# Tuning a nanobody against Immunity protein 8

The nanobody in this study covered a patch of helices, loops and strands on Immunity protein 8 from Hyphomicrobiales, a surface mixing aromatic, polar and charged side chains.

Target: MPVKFEDITTAFEFANTNGDMGEFRAFVCRQTGKIYYQTDFMDAAEFNDELPDDIDDEEKFLALPDKRDLGLGKPLVLAFVREFLPDDFDDVRYFFSKRGAYPKFKSLLARRRAIDRWHAYENEATKQALRDWCTLHSIEIID

Starting nanobody: QVQLQESGGGLVQAGGSLRLSCAASGNISSINFVGWYRQAPGKEREFVAAIFRLGGTRYADSVKGRFTISRDNAKNTVYLQMNSLKPEDTAVYYCASGDTPYWGQGTQVTVSS

Computed backbone of the complex, before any changes:
Amino acid sequence: MPVKFEDITTAFEFANTNGDMGEFRAFVCRQTGKIYYQTDFMDAAEFNDELPDDIDDEEKFLALPDKRDLGLGKPLVLAFVREFLPDDFDDVRYFFSKRGAYPKFKSLLARRRAIDRWHAYENEATKQALRDWCTLHSIEIID
Amino acid sequence: QVQLQESGGGLVQAGGSLRLSCAASGNISSINFVGWYRQAPGKEREFVAAIFRLGGTRYADSVKGRFTISRDNAKNTVYLQMNSLKPEDTAVYYCASGDTPYWGQGTQVTVSS
């Protein structure tokens, strides 16, 4: 069953919500393409779908991936910087050898007036990675 | 990190419309999603609608087709357009980020019959 790609991107973003308030997960049923949302954050409990009893069966349900598993973390940042801010590449690589890299990277983007360019780059890379992920897992998508 | 402030509530007759605003103090593009929630007297807070960074939206069944969530990145603001309002929509409405859902004062919507 084909799945709207926008539903995949929405589920991915939900699943990659910051976990400080709780765990956020999303699952695609391989057979039907139906997407299930789950969080243990109580104020967002109405996001939760009624989950099938067998939601943990990985042959039937595919969890939306962590963005880092799709190369959307450090590798994406370095690819962006190599292309658009090459003079800063060594500094950014150093940021990512330590904790707290993203605040430093975001500060650099502000100083270079590259915030909007980064967001556009990140958004397009995210969409492409999710299309590739769907192909890899035999999830048929429609736009 | 990013702070959100609700506005736009008021008194409206059944069948009427209101637009709520959720203004962000920082770059709203950095938030995975922004959600609208509501709480009627004596009830628990419930989800109303959400908009995600890449443009996807989700609505509670009770408001689907009547409410539209949208985002204006230039103004760092998320809107909730509420049409065909019913007395059952009377509540305090809150916006919150999925990353840091801190509840503010909210904005009162009262729908008279």

Numbering runs sequentially along each chain, without an antibody scheme. The nanobody's CDR2 loop lay against the target helix carrying Thr9, Thr10, Glu13 and Phe14, while CDR1 reached His119 and CDR3 approached Met21. Each trial altered the best design so far, called the parent, and every changed residue belonged to the nanobody. All structures and binding effects are computed estimates that experiments would have to confirm.

## Trial 1: Positions 54 and 98

Changing leucine 54 to tyrosine and glycine 98 to asparagine was predicted to weaken binding greatly. In CDR2, Leu54 had packed against the target's Thr9, Glu13 and Asn123. Tyrosine lost Thr9, and neighbouring Arg53 lost its hydrogen bond to Asn123, suggesting a poor fit. Asn98 in CDR3 gained packing on the target's Thr17.

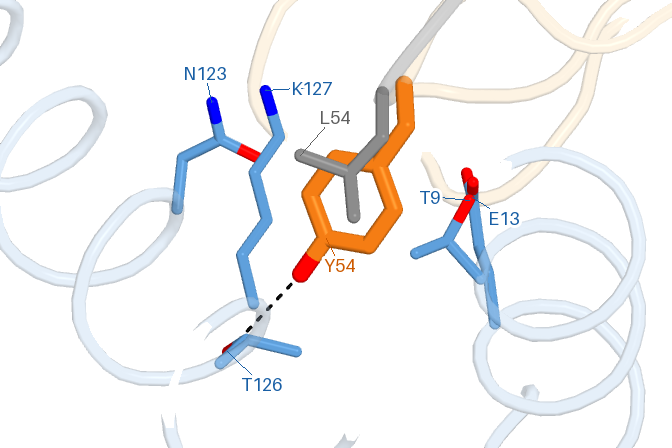
Leucine 54 to tyrosine near target Thr9, Glu13 and Asn123, with the old side chain gray, the new one orange and target residues blue. Throughout, dashed lines are the polar contacts of just the one model drawn; only those that persist from model to model count as bonds in the text.

## Trial 2: Positions 54 and 58

With leucine 54 to phenylalanine and arginine 58 to serine, predicted affinity was far lower. No reliable pose emerged. In CDR2, Arg58 had lain against the target's Tyr37 and Phe47 and formed a salt bridge with Asp49, interactions that a short serine could hardly preserve.

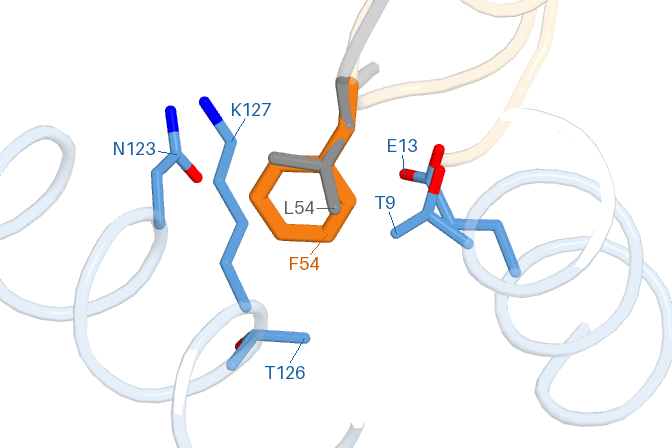
Leucine 54 to phenylalanine, laid onto the parent's pose beside target Thr9, Glu13 and Asn123.

## Trial 3: Positions 55 and 99

Glycine 55 to proline, paired with aspartate 99 to alanine, was predicted to weaken binding sharply. The binding position became uncertain. Both original residues had only grazed the target, so contacts explained little, though proline may have strained the CDR2 backbone.

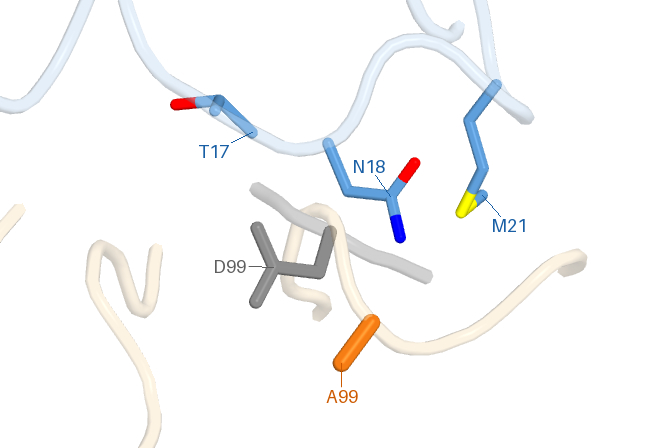
Aspartate 99 to alanine near target Thr17, Asn18 and Met21.

## Trial 4: Positions 29 and 52

Predicted affinity fell steeply with serine 29 to glycine and phenylalanine 52 to isoleucine. The complex could not be modelled with confidence. Ser29 in CDR1 had rested on the target's His119, and Phe52 in CDR2 on its Thr10, Glu13, Phe14 and Phe47. Either smaller replacement could have cost packing.

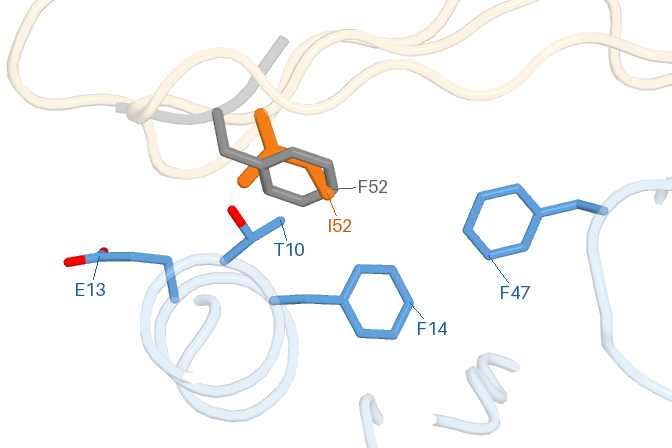
Phenylalanine 52 to isoleucine beside target Thr10, Glu13, Phe14 and Phe47.

## Trial 5: Positions 53 and 56

Two CDR2 changes, arginine 53 to tyrosine and glycine 56 to glutamine, gave much lower predicted affinity. Their placement was unresolved. Arg53 had made a salt bridge with the target's Glu13 and a hydrogen bond to Asn123, while Gly56 had skimmed Glu6 and Thr10, perhaps leaving little room for a side chain.

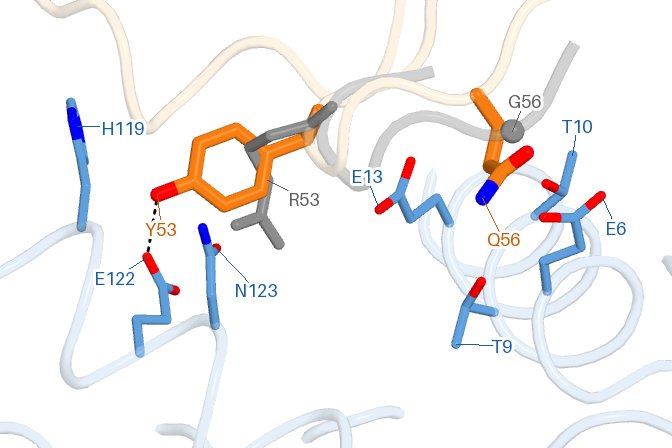
Arginine 53 to tyrosine and glycine 56 to glutamine near target Glu6, Thr10, Glu13 and Asn123.

## Trial 6: Position 100

Threonine 100 to leucine was predicted to strengthen binding, and this design became the parent. Either side chain in this CDR3 position only brushed the target's Met21. Nearby, Asp99 gained a hydrogen bond to the target's Asn18 backbone and framework Trp103 settled against Phe41, although Pro101 left Met21. The benefit may have come from repositioning the loop.

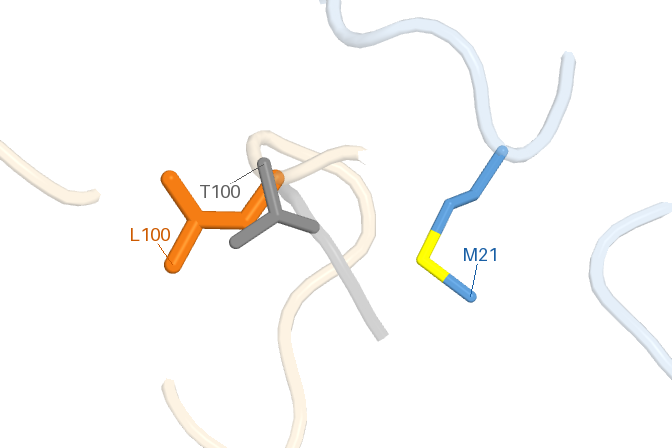
Threonine 100 to leucine beside target Met21.

## Trial 7: Positions 32 and 53

Predicted affinity was lower after asparagine 32 to glutamate and arginine 53 to asparagine. Asn32 in CDR1 had packed on the target's Glu13 and hydrogen-bonded to the Asn16 backbone, whereas glutamate lay against Thr17. Asn53 kept a backbone hydrogen bond to Glu13 but lost the salt bridge and the Asn123 bond. Either set of losses could have mattered.

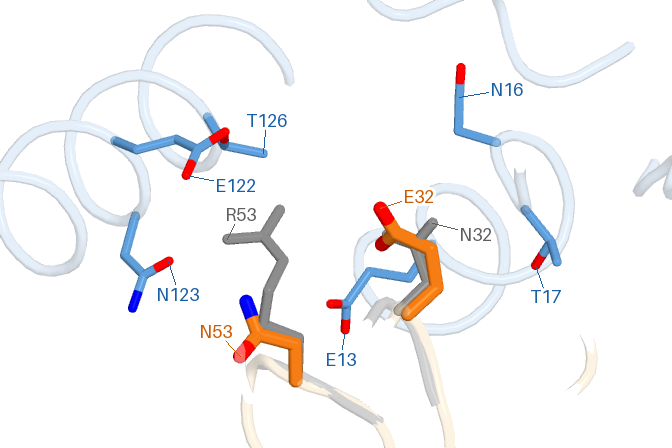
Asparagine 32 to glutamate and arginine 53 to asparagine near target Glu13, Asn16, Thr17 and Asn123.

## Trial 8: Positions 32 and 98

Asparagine 32 to leucine with glycine 98 to isoleucine was predicted to weaken binding. Ile98 packed broadly on the target's Thr17, Met21, Phe24, Phe41 and Ala44, but the nanobody's Phe33 left Thr17 and Phe24. Hydrogen bonds from positions 32 and 99 also disappeared, so the new hydrophobic packing apparently did not repay what was lost.

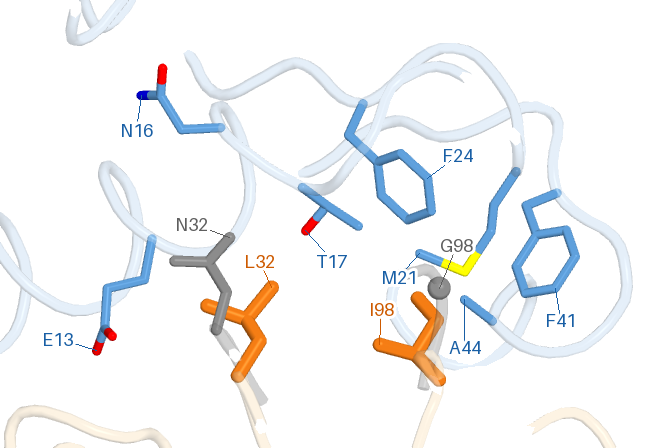
Glycine 98 to isoleucine and asparagine 32 to leucine near target Asn16, Thr17, Met21, Phe24 and Phe41.

## Trial 9: Positions 53 and 99

Arginine 53 to serine and aspartate 99 to glutamine left predicted affinity far lower. Serine hydrogen-bonded to the target's Glu13 but no longer reached Asn123. Gln99 gave up the packing on Thr17 and the bond to the Asn18 backbone, possibly loosening CDR3.

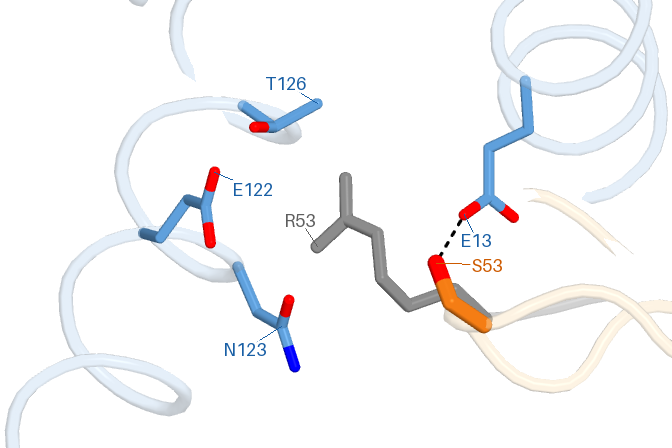
Arginine 53 to serine near target Glu13 and Asn123.

## Trial 10: Positions 32 and 56

Asparagine 32 to isoleucine plus glycine 56 to glutamine was predicted to weaken binding severely. No dependable pose was found. Isoleucine's side chain could not hydrogen-bond to the target's Asn16 backbone, and glutamine may have crowded the helix at Glu6 and Thr10.

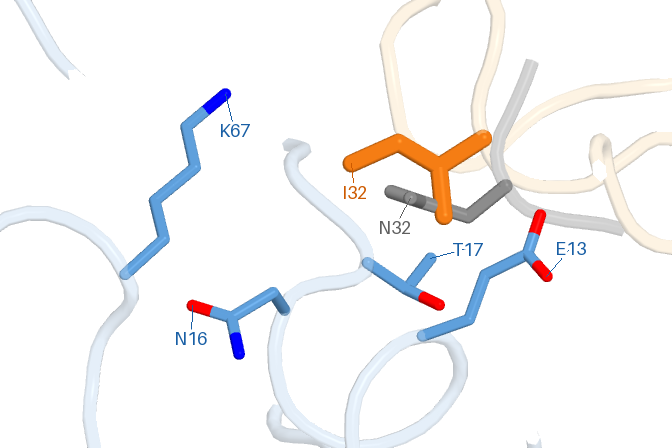
Asparagine 32 to isoleucine near target Glu13, Asn16 and Thr17.

## Trial 11: Positions 27 and 58

Predicted affinity was higher with asparagine 27 to aspartate and arginine 58 to leucine, and both were carried forward. In CDR1, Asp27 turned a glancing contact with the target's His119 into packing and a hydrogen bond. Arg58 in the parent had packed only on the target's Tyr37, while leucine also engaged its Thr10 and Phe47, a plausible match for that aromatic patch. The two contributions could not be separated.

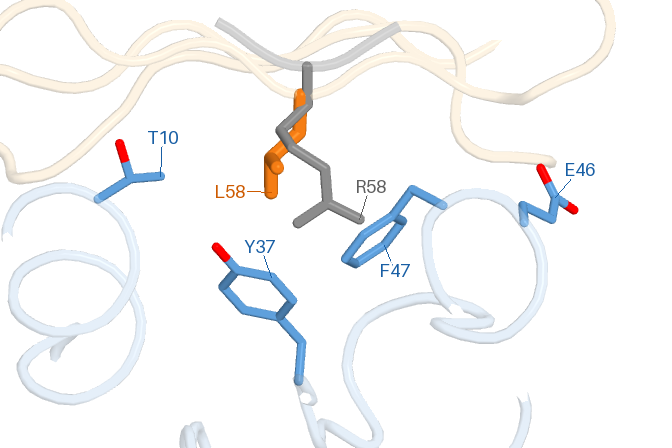
Arginine 58 to leucine beside target Thr10, Tyr37 and Phe47.

## Trial 12: Position 52

On its own, phenylalanine 52 to isoleucine was predicted to weaken binding greatly. Isoleucine kept the target's Thr10 and Glu13 but lost Phe14, and Arg53 lost its backbone hydrogen bond to Glu13. Although the nanobody's Phe33 picked up Phe14, the ring at 52 seemed important for seating CDR2.

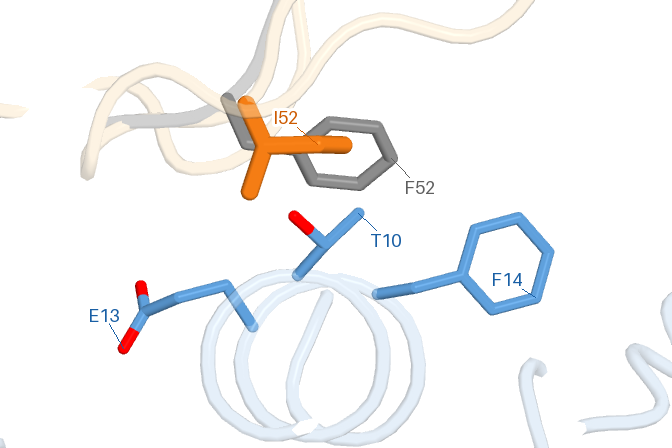
Phenylalanine 52 to isoleucine near target Thr10, Glu13 and Phe14.

## Trial 13: Positions 54 and 99

Leucine 54 to glutamate and aspartate 99 to glycine produced a large drop in predicted affinity. The pose was unreliable. In the parent's arrangement, glutamate would have put negative charge beside the target's Glu13, and glycine would have removed the side chain that bonded to Asn18.

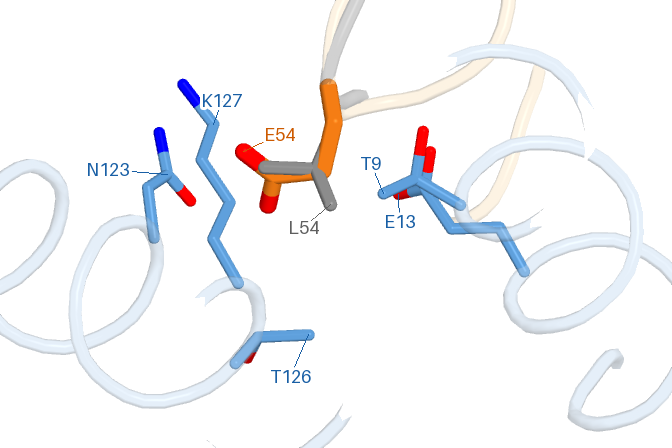
Leucine 54 to glutamate, laid onto the parent's pose near target Thr9, Glu13 and Asn123.

## Trial 14: Position 54

Predicted affinity was much lower for leucine 54 to lysine. Despite its positive charge, lysine made no salt bridge with the target's Glu13, and it lost the packing on Thr9 and Asn123. Arg53's salt bridge to Glu13 and CDR1's contacts with His119 also went, suggesting a wider shift.

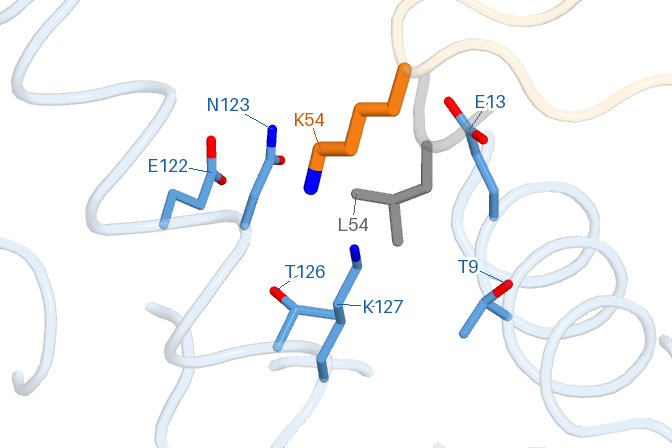
Leucine 54 to lysine near target Thr9, Glu13 and Asn123.

## Trial 15: Positions 53 and 54

Arginine 53 to isoleucine together with leucine 54 to isoleucine was predicted to weaken binding by a wide margin. Ile53 gave up salt bridges to the target's Glu13 and Glu122 and the hydrogen bond to Asn123. Ile54, branched closer to the backbone than leucine, traded Thr9 for Thr126.

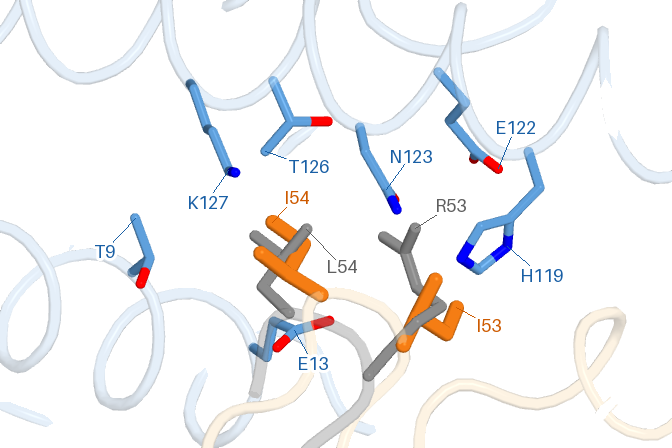
Arginine 53 and leucine 54, each changed to isoleucine, near target Thr9, Glu13, Glu122, Asn123 and Thr126.

## Trial 16: Position 54

Leucine 54 to tyrosine, now alone, gave far lower predicted affinity. Packing on the target's Thr9 vanished, along with Arg53's salt bridge to Glu13 and CDR1's hold on His119. Tyrosine, lysine and isoleucine had all missed Thr9, which suggested that leucine's particular shape mattered.

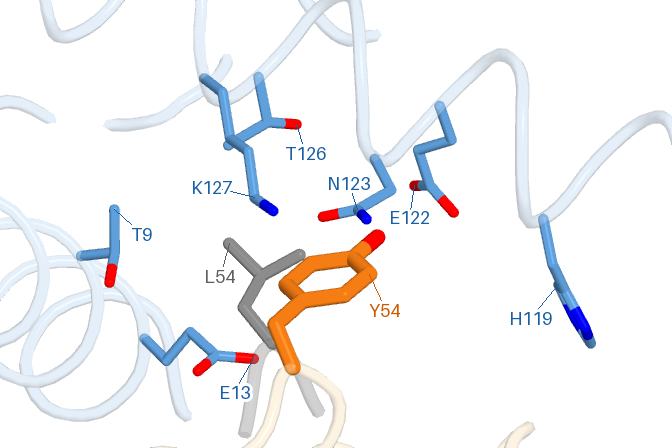
Leucine 54 to tyrosine near target Thr9, Glu13, His119 and Asn123.

## Trial 17: Positions 30 and 53

Serine 30 to aspartate with arginine 53 to asparagine was predicted to strengthen binding, making this the new parent. In CDR1, Ser30 had only brushed the target's Lys106. Aspartate formed a salt bridge there and a hydrogen bond to Tyr102, and Asp27 also paired with Lys106. Asn53 lost arginine's salt bridges but, unlike in trial 7, kept the Asn123 bond. Charge pairing in CDR1 was a plausible source of the gain, though neither change was tested alone.

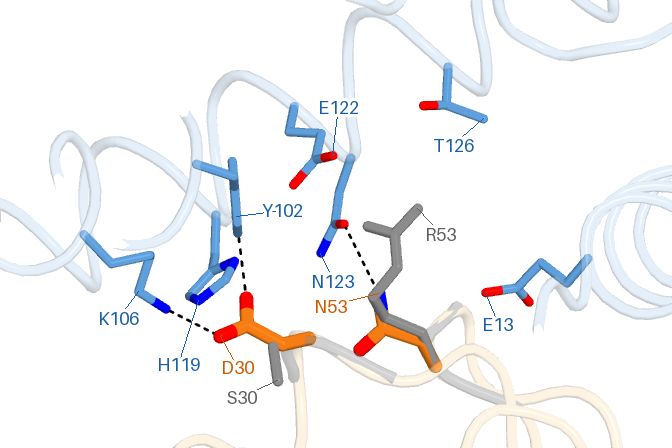
Serine 30 to aspartate and arginine 53 to asparagine near target Glu13, Tyr102, Lys106 and Asn123.

## Trial 18: Position 56

Glycine 56 to lysine was predicted to weaken binding heavily. Lysine packed on the target's Glu6 and Thr10 and formed a salt bridge with Asp7, yet Asn53 lost its bond to Asn123 and framework Phe47 left the target's Met42. As with glutamine earlier, the added bulk may have unseated CDR2.

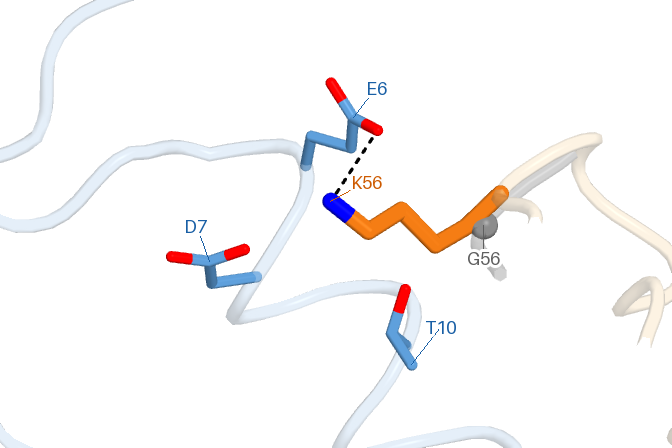
Glycine 56 to lysine near target Glu6, Asp7 and Thr10.

## The final design

The best design came from trial 17, with a confidently modelled interface and far higher predicted affinity than the start. It carried asparagine 27 to aspartate, serine 30 to aspartate, arginine 53 to asparagine, arginine 58 to leucine and threonine 100 to leucine.

Final nanobody: QVQLQESGGGLVQAGGSLRLSCAASGDISDINFVGWYRQAPGKEREFVAAIFNLGGTLYADSVKGRFTISRDNAKNTVYLQMNSLKPEDTAVYYCASGDLPYWGQGTQVTVSS

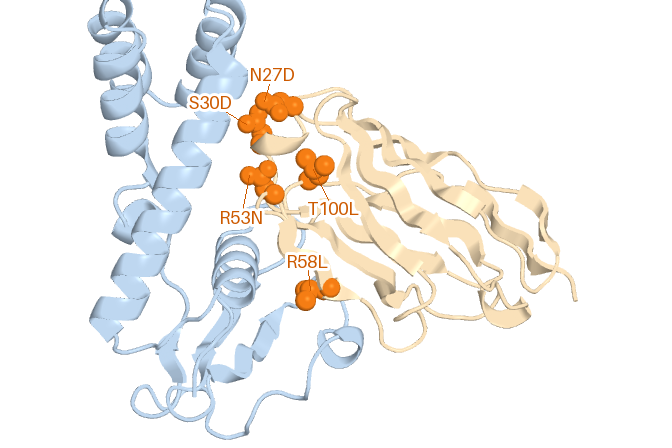
The final complex, with the target pale blue, the nanobody pale orange and side chains differing from the start as orange spheres.

## What this target wants

The predictions favored a closely fitted CDR2: aromatic Phe52 against the target's Phe14, Leu54 spanning Thr9, Glu13 and Asn123, and glycine at 56. Single changes supported each of these. Evidence from paired changes favored a residue at 53 able to hydrogen-bond to Asn123, and hydrophobic Leu58 against the target's Tyr37 and Phe47.

In CDR1, the predictions favored aspartates at 27 and 30 facing the target's His119, Tyr102 and Lys106, with Asn32 bonded to the Asn16 backbone. In CDR3, they favored Leu100, with Asp99 bonded to the Asn18 backbone.

They argued against rings or charges at 54, losing the ring at 52 and long side chains at 56. Bulk at 98 also fared poorly, though only in paired changes. Extra contacts did not raise predicted affinity when they came at the cost of these anchors.